Design review of a minibinder against a Pseudomonadota HTH domain protein

A binder at this site has to cover exposed hydrophobic side chains while accommodating the polar and charged groups among them, which are costly to take out of water without a partner. The target is a DNA binding HTH domain-containing protein from Pseudomonadota, and the site is a mostly helical surface where aromatic and aliphatic residues lie beside serines, arginines and acids.

Target sequence: MRQQDMLRTAMKQSGQTRQRLAERLGVSRRTLDKWLLPETSRDFRRMPETALRLLAAQYGVRKSTGLGKPYDWSDPAITDDALILAVLRRAEFSDLVQLCIDQGLDRVKCRVETVLGLVPAAERPILARILARMLRSIDIALTDAAGQRDPA

Starting binder sequence: MSERQKEILEFMLEHRFKEVPSLSKEFQEEMLQKFRDLAEESEDNSDIDEFMNDALDYLEAKRAQ

Backbone model:
């Protein structure tokens, strides 16, 4: 789950306004508004670890909330890269799909060699084959989905 | 499972059917219906993930023939 989605989920679950959420997280409304901006915005700011921990403690919302396993159960302040590695290591198809929706296929692909380097050499060829198949399939499916929305 | 995840997995199956022209339309619809039933009935993603892996294994083997 992207940080913008996490913040919106917390507000939706609690019925709280942006102002109230900012107060509960101990930040200004301006800071919260920057956290809600698209990553492509020049004013976009990443949430610090303390804010991520508060969001988990106060609202039960984590980066893994949209996934089928609690990859970040021991560390609600997990980085996006560490989450990607954790999901790639387990190679669960539906979670990998959601991860690619959330993070983008290119970001996920960029971490494949890293996760292969972290597993025992005996597991490496098997994991590489599984991930290559899954990511190829996801790439094609995302391309088909985009084509249906913009068939030009 | 989110509606977006279901959509992407379904597109994945449909694309793979095109790569295996020997598959009957009846078999394709049966496989899609099994996916939809699992996606609606399953309490977690384990059954769906197992189904997808089995389906891709089968389709890749058929494509290679």
């Amino acid at each position: 789950m992207r940080q913008q989605d996490m913040l919106r989920t917390a507000m939706k679950q609690s019925g709280q306004t942006r102002q109230r959420l900012a107060e509960r997280l101990g930040v200004s409304r301006r800071t919260l508004d920057k956290w809600l901006l698209p990553e492509t915005s020049r004013d976009f700011r990443r949430m610090p670890e303390t804010a991520l921990r508060l969001l988990a403690a106060q609202y039960g919302v984590r980066k893994s909330t949209g996934l089928g396993k609690p990859y970040d159960w021991s560390d609600p302040a997990i980085t996006d890269d560490a989450l990607i590695l954790a999901v790639l290591r387990r190679a669960e198809f539906s979670d990998l799909v959601q991860l690619c929706i959330d993070q983008g296929l290119d970001r996920v692909k960029c971490r494949v060699e890293t996760v292969l380097g972290l597993v025992p050499a005996a597991e490496r060829p098997i994991l590489a084959r599984i991930l290559a198949r899954m990511l190829r399939s996801i790439d094609i499916a995302l391309t088909d989905a985009a084509g249906q929305r913009d068939p030009a | 499972m989110s509606e977006r995840q279901k959509e992407i997995l379904e597109f994945m199956l449909e694309h793979r059917f095109k790569e295996v022209p020997s598959l009957s339309k009846e078999f394709q619809e049966e496989m899609l219906q099994k996916f939809r039933d699992l996606a609606e009935e399953s309490e977690d993603n384990s059954d769906i993930d197992e189904f997808m892996n089995d389906a891709l294994d089968y389709l890749e083997a058929k494509r290679a023939q």

The binder has 65 residues and meets the target mainly through helices 1 and 3. Each mutant is compared with the reference, the best design up to that point, which is initially the starting sequence. All structures and effects come from predicting and comparing complexes by computer, and none is measured.

The first mutant, M12G with H15I in helix 1, is predicted to bind worse. In the reference, M12 lies against target F93, S137 and I138, and H15 rests on target I140. Glycine removes the methionine's packing surface and tends to loosen a helix, a plausible cause of the loss. The mutant cannot be placed reliably on the target, however, and the role of H15I is unknown.

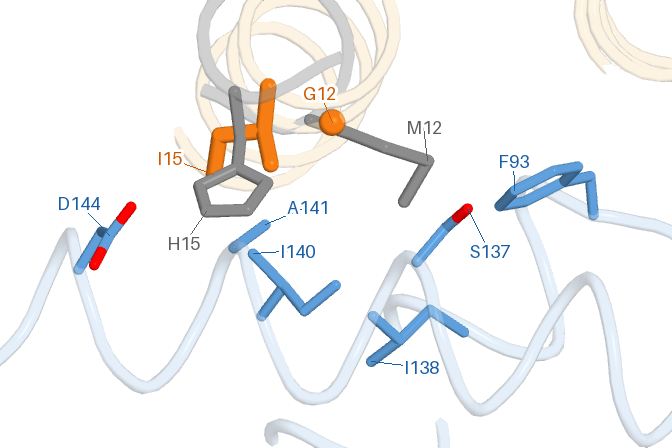
M12G and H15I near target F93, S137, I138 and I140, with old side chains in gray, new ones in orange and target residues in blue. Here and below, any dashes link polar atoms that lie close in one sampled model; the text follows the consensus of the predictions, so the two can differ.

D49N with N53M, both in helix 3, leaves predicted affinity about the same. N49 keeps the aspartate's hydrogen bonds to target S94 and replaces a like-charge approach to target E92 with a hydrogen bond. M53 trades a hydrogen bond to target R133 for packing against target F93 and M134, while binder E19 loses its salt bridge to target R136. Gains and losses may cancel, and neither mutation is kept.

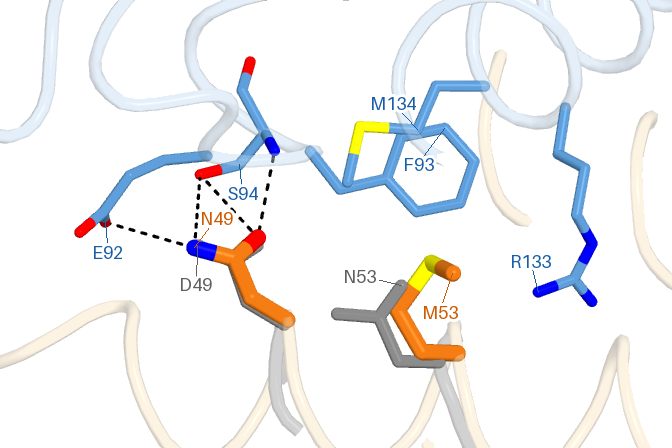
D49N and N53M with target E92, F93, S94, R133 and M134.

With E7Q in helix 1 and D49F, predicted affinity falls sharply. Glutamine lacks the charge that pairs E7 with target R149, and a phenyl ring cannot make the side-chain hydrogen bonds that D49 offers target S94. Either loss could matter, but the modelled complex is too uncertain to show the new contacts.

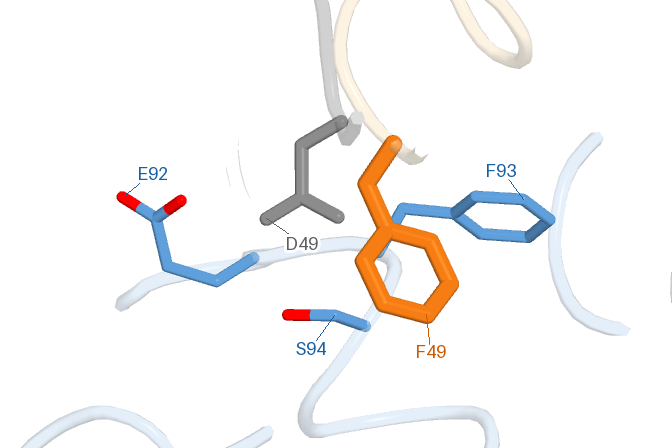
D49F with target E92, F93 and S94.

M12R with E60F is predicted to bind far worse. Arginine brings a charge to the largely hydrophobic spot that M12 occupies, and phenylalanine removes the salt bridge from E60, in helix 3, to target R133. No dependable binding arrangement emerges, so both explanations are inferred from the reference.

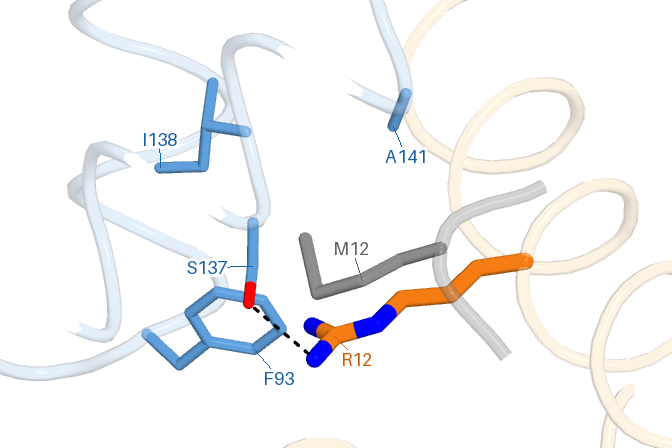
M12R with target F93, S137, I138 and A141.

Combining E7H and R16V in helix 1 is predicted to weaken binding greatly. The first removes the acid that pairs with target R149. The second takes a positive charge away from target R136, but also sacrifices a hydrogen bond to target S137 and puts a β-branched residue in a helix. These costs may outweigh any electrostatic relief, though the mutant's placement is unresolved.

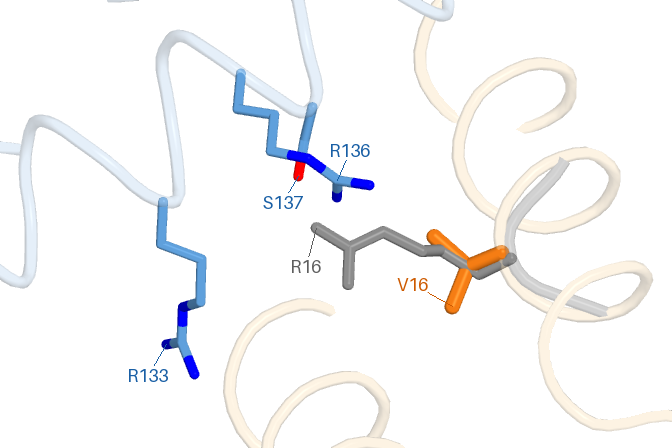
R16V laid onto the reference pose, with target R133, R136 and S137.

R16E with D49H is predicted to diminish binding severely. On charge alone the pair looks sensible, since R16 sits near target R136 and D49 near target E92. Those same binder residues also hydrogen bond to target S137 and S94, respectively, and the replacements may not reproduce that geometry. There is no trustworthy model of the complex to settle the matter.

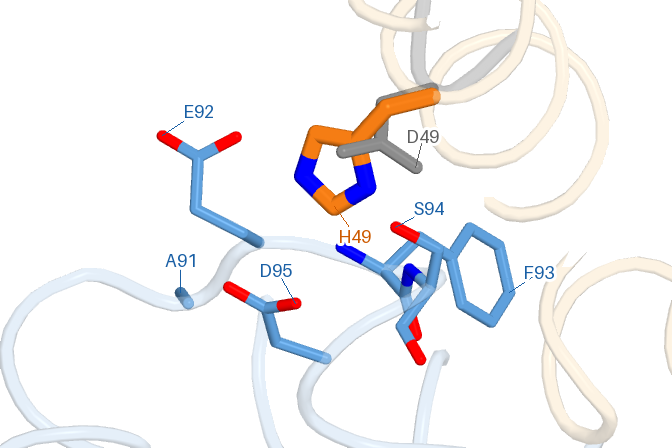
D49H laid onto the reference pose, with target E92, F93, S94 and D95.

For Q5S with M12W, both in helix 1, predicted affinity falls steeply. Q5 hydrogen bonds to the backbone of target S94 and leans on target Q98, and serine may be too short to do so. Tryptophan is hydrophobic, but may be too broad and rigid for the space M12 fills. The new contacts cannot be read with confidence, and the starting design remains the reference.

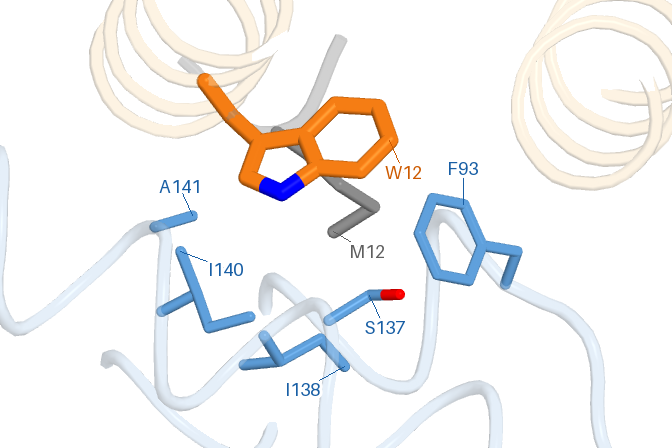
M12W with target F93, S137, I138, I140 and A141.

N45A with L56F, both in helix 3, is predicted to boost binding greatly. Where L56 touches only target F93, F56 also reaches target R133 and S137. A45 gives up a hydrogen bond to target S94 and merely grazes it and target G68. Elsewhere, binder L9 comes to rest on target F93 and S94, and binder Q5 also packs against that serine. Binder R16 loses its hydrogen bond to target S137, D49 stops packing against target F93, and R63 is no longer close to the like charge of target R136. The larger ring plausibly fills the interface better, although the smaller residue at 45 may also let the helices settle. Both mutations are carried forward in the new reference.

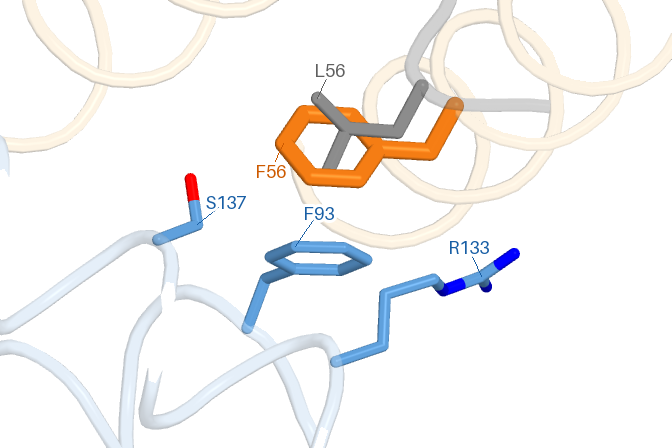
L56F with target F93, R133 and S137.

M1Q with D49P is predicted to bind far worse than this reference. M1, in the opening loop, only brushes target S94, whereas D49 hydrogen bonds to that serine and to the backbone of target F93 and S94. Proline lacks a polar side chain and can distort helix 3, making it the likelier cause, though the prediction offers no credible complex to inspect.

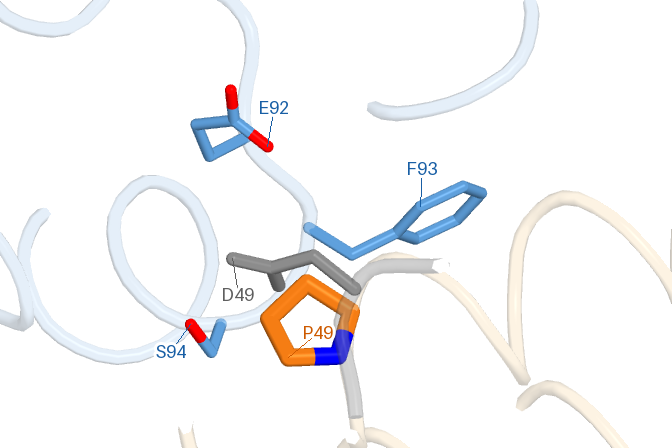
D49P laid onto the reference pose, with target E92, F93 and S94.

When M52W and F56W are introduced together in helix 3, predicted affinity falls by a wide margin. M52 and F56 both already press against target F93, so two indole rings may overcrowd it. How this mutant would sit is unclear, and neither tryptophan can be blamed alone.

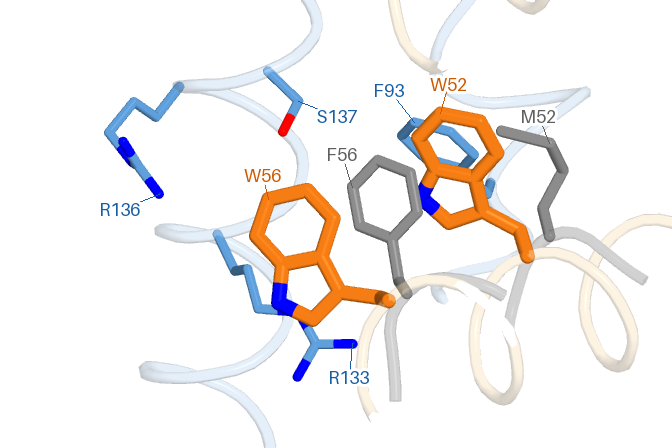
M52W and F56W with target F93, R133, R136 and S137.

R4A with E7A makes no appreciable difference to predicted binding. R4 packs against target I101, which A4 hardly reaches. Position 7 has no persistent contact in either this reference or the mutant, despite its salt bridge in the starting design. Binder D49 also loses its hydrogen bond to the backbone of target F93. These two helix 1 side chains appear dispensable here, but the reference is unchanged.

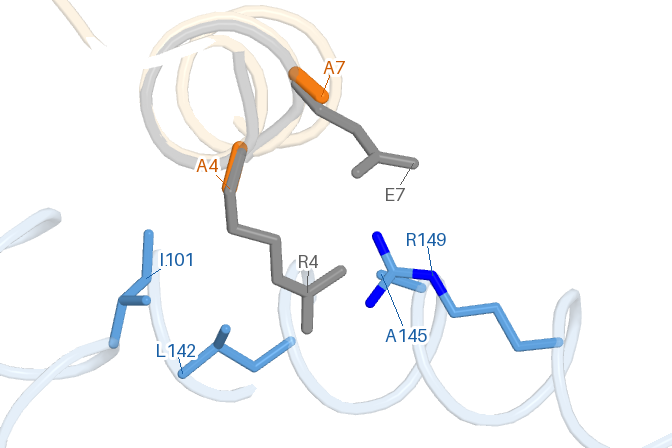
R4A and E7A with target I101, L142, A145 and R149.

S2V with F56K is predicted to weaken binding drastically. Valine lacks the hydroxyl of S2, a loop residue that hydrogen bonds to target Q98. Lysine removes the ring that covers target F93 and would put a positive charge beside target R133. That mismatch is a reasonable suspect, but the mutant has no well-defined position on the target.

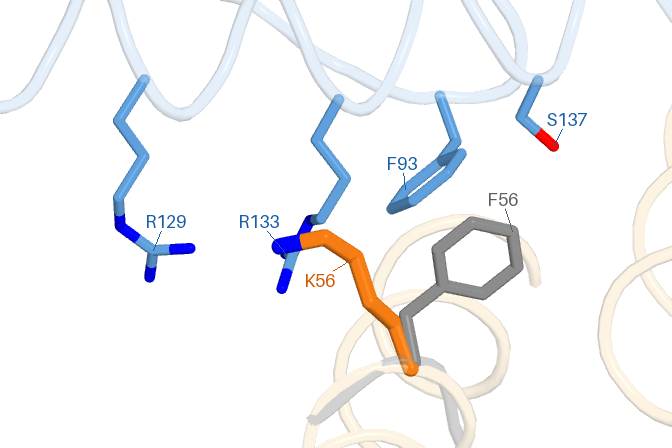
F56K laid onto the reference pose, with target F93, R129, R133 and S137.

The mutant carrying D49A and N53G is predicted to bind much worse. Alanine cannot sustain the aspartate's hydrogen bonds around target S94, and glycine removes a side chain that, in this reference, lies against target F93. Glycine may also make helix 3 less stable. These remain inferences, since the bound structure is uncertain.

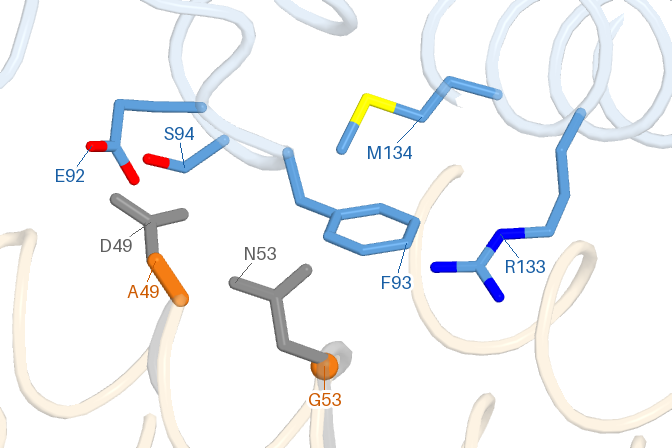
D49A and N53G laid onto the reference pose, with target E92, F93, S94, R133 and M134.

With I8T and E19D in helix 1, predicted affinity falls. I8 sits against target V97, A141 and L142, and the smaller, more polar threonine loses A141. D19 fails to keep the salt bridge from E19 to target R136, presumably because it is one methylene shorter. Binder E60 also loses its salt bridge to target R133, and D49 its hydrogen bond to the backbone of target F93, so the cost may be spread over both helices.

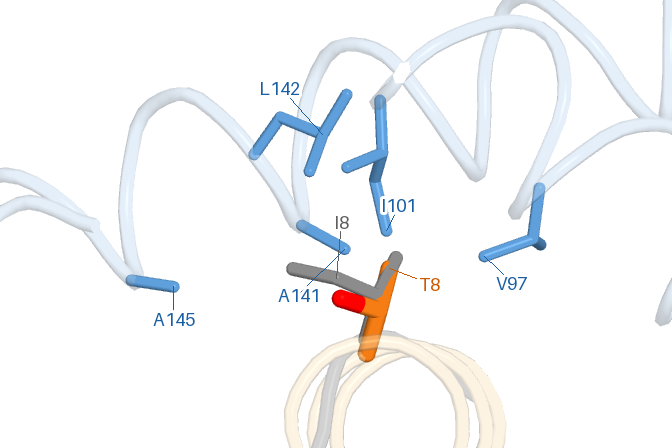
I8T with target V97, I101, A141, L142 and A145.

H15N in helix 1 with E60D in helix 3 is predicted to strengthen binding. N15 retains the histidine's contact with target I140 and adds a hydrogen bond to target D144, a natural partner for an amide donor. E60 pairs with target R129 and R133, while the shorter D60 keeps only R133. The added hydrogen bond is the more apparent explanation, but neither mutation is tested alone. Both enter the reference.

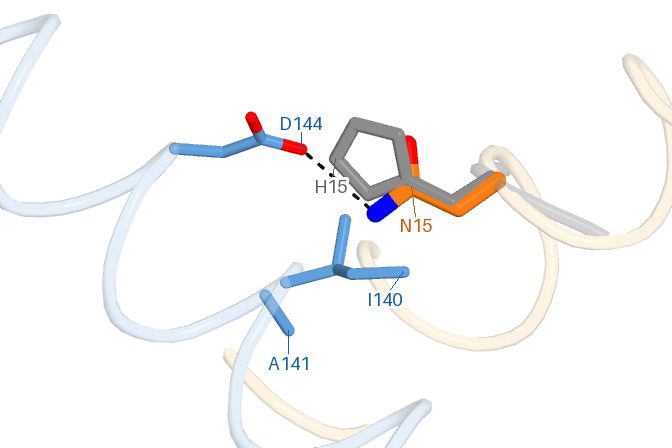
H15N with target I140, A141 and D144.

E19M with D60N is predicted to diminish binding. M19 finds no lasting contact in place of the salt bridge to target R136, and N60 only skims target R133, with which D60 forms an ion pair. Binder N15 also slips off target I140, and F56 off target R133 and S137. This suggests that the acids help hold neighbouring side chains against the target, and neither mutation is kept.

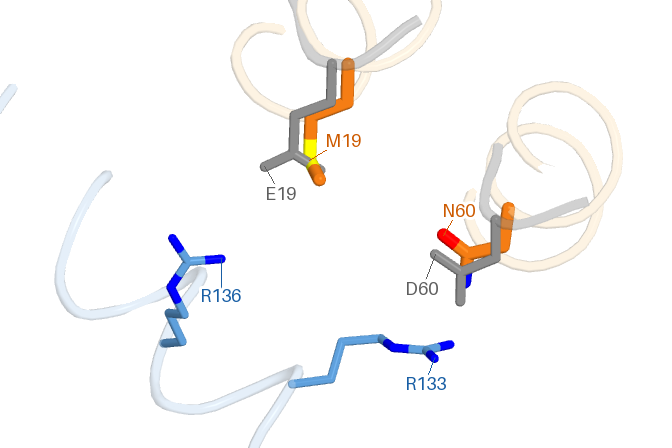
E19M and D60N with target R133 and R136.

The best design overall carries H15N, N45A, L56F and E60D. It is predicted to bind far better than the starting design, and its interface is modelled with confidence.

Final binder sequence: MSERQKEILEFMLENRFKEVPSLSKEFQEEMLQKFRDLAEESEDASDIDEFMNDAFDYLDAKRAQ

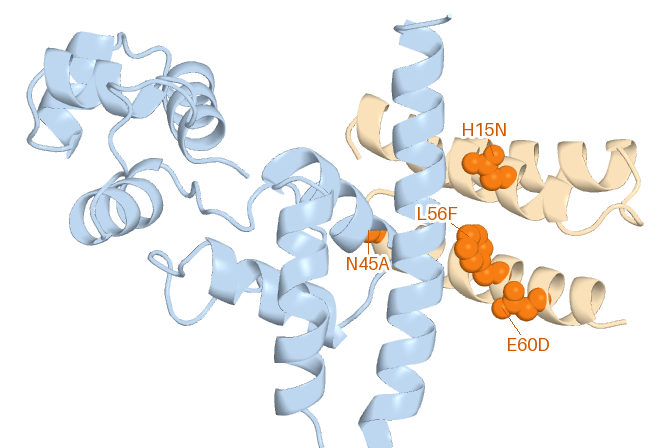
The whole final complex, with the target in pale blue, the binder in pale orange and side chains that differ from the start as orange spheres.

The predictions favor a binder that surrounds target F93 with well-fitted side chains, here L9, M12, M52, N53 and F56, and extends hydrophobic cover toward target V97, A141, L142 and A145 through I8 and F11. Phenylalanine at binder position 56 together with alanine at 45 gives the largest predicted gain. Position 12 appears to suit a flexible, medium-sized hydrophobic residue, since mutants containing glycine, arginine or tryptophan there all lose predicted affinity.

Around that core, the predictions favor a compact hydrogen-bonding residue at binder position 49 facing target S94, either aspartate or, as tolerated alongside N53M, asparagine. They also favor glutamine at 5 for the backbone of target S94, asparagine at 15 for target D144, glutamate at 19 to reach target R136, and an acid at 60 that joins binder D57 at target R133. Binder positions 4 and 7 appear to tolerate alanine. The changes to avoid are tryptophan or positive charge in the core, glycine or proline in the contacting helices, and removal of a like charge at the expense of hydrogen bonds. Because every mutant contains two mutations, each preference for a single position is an inference.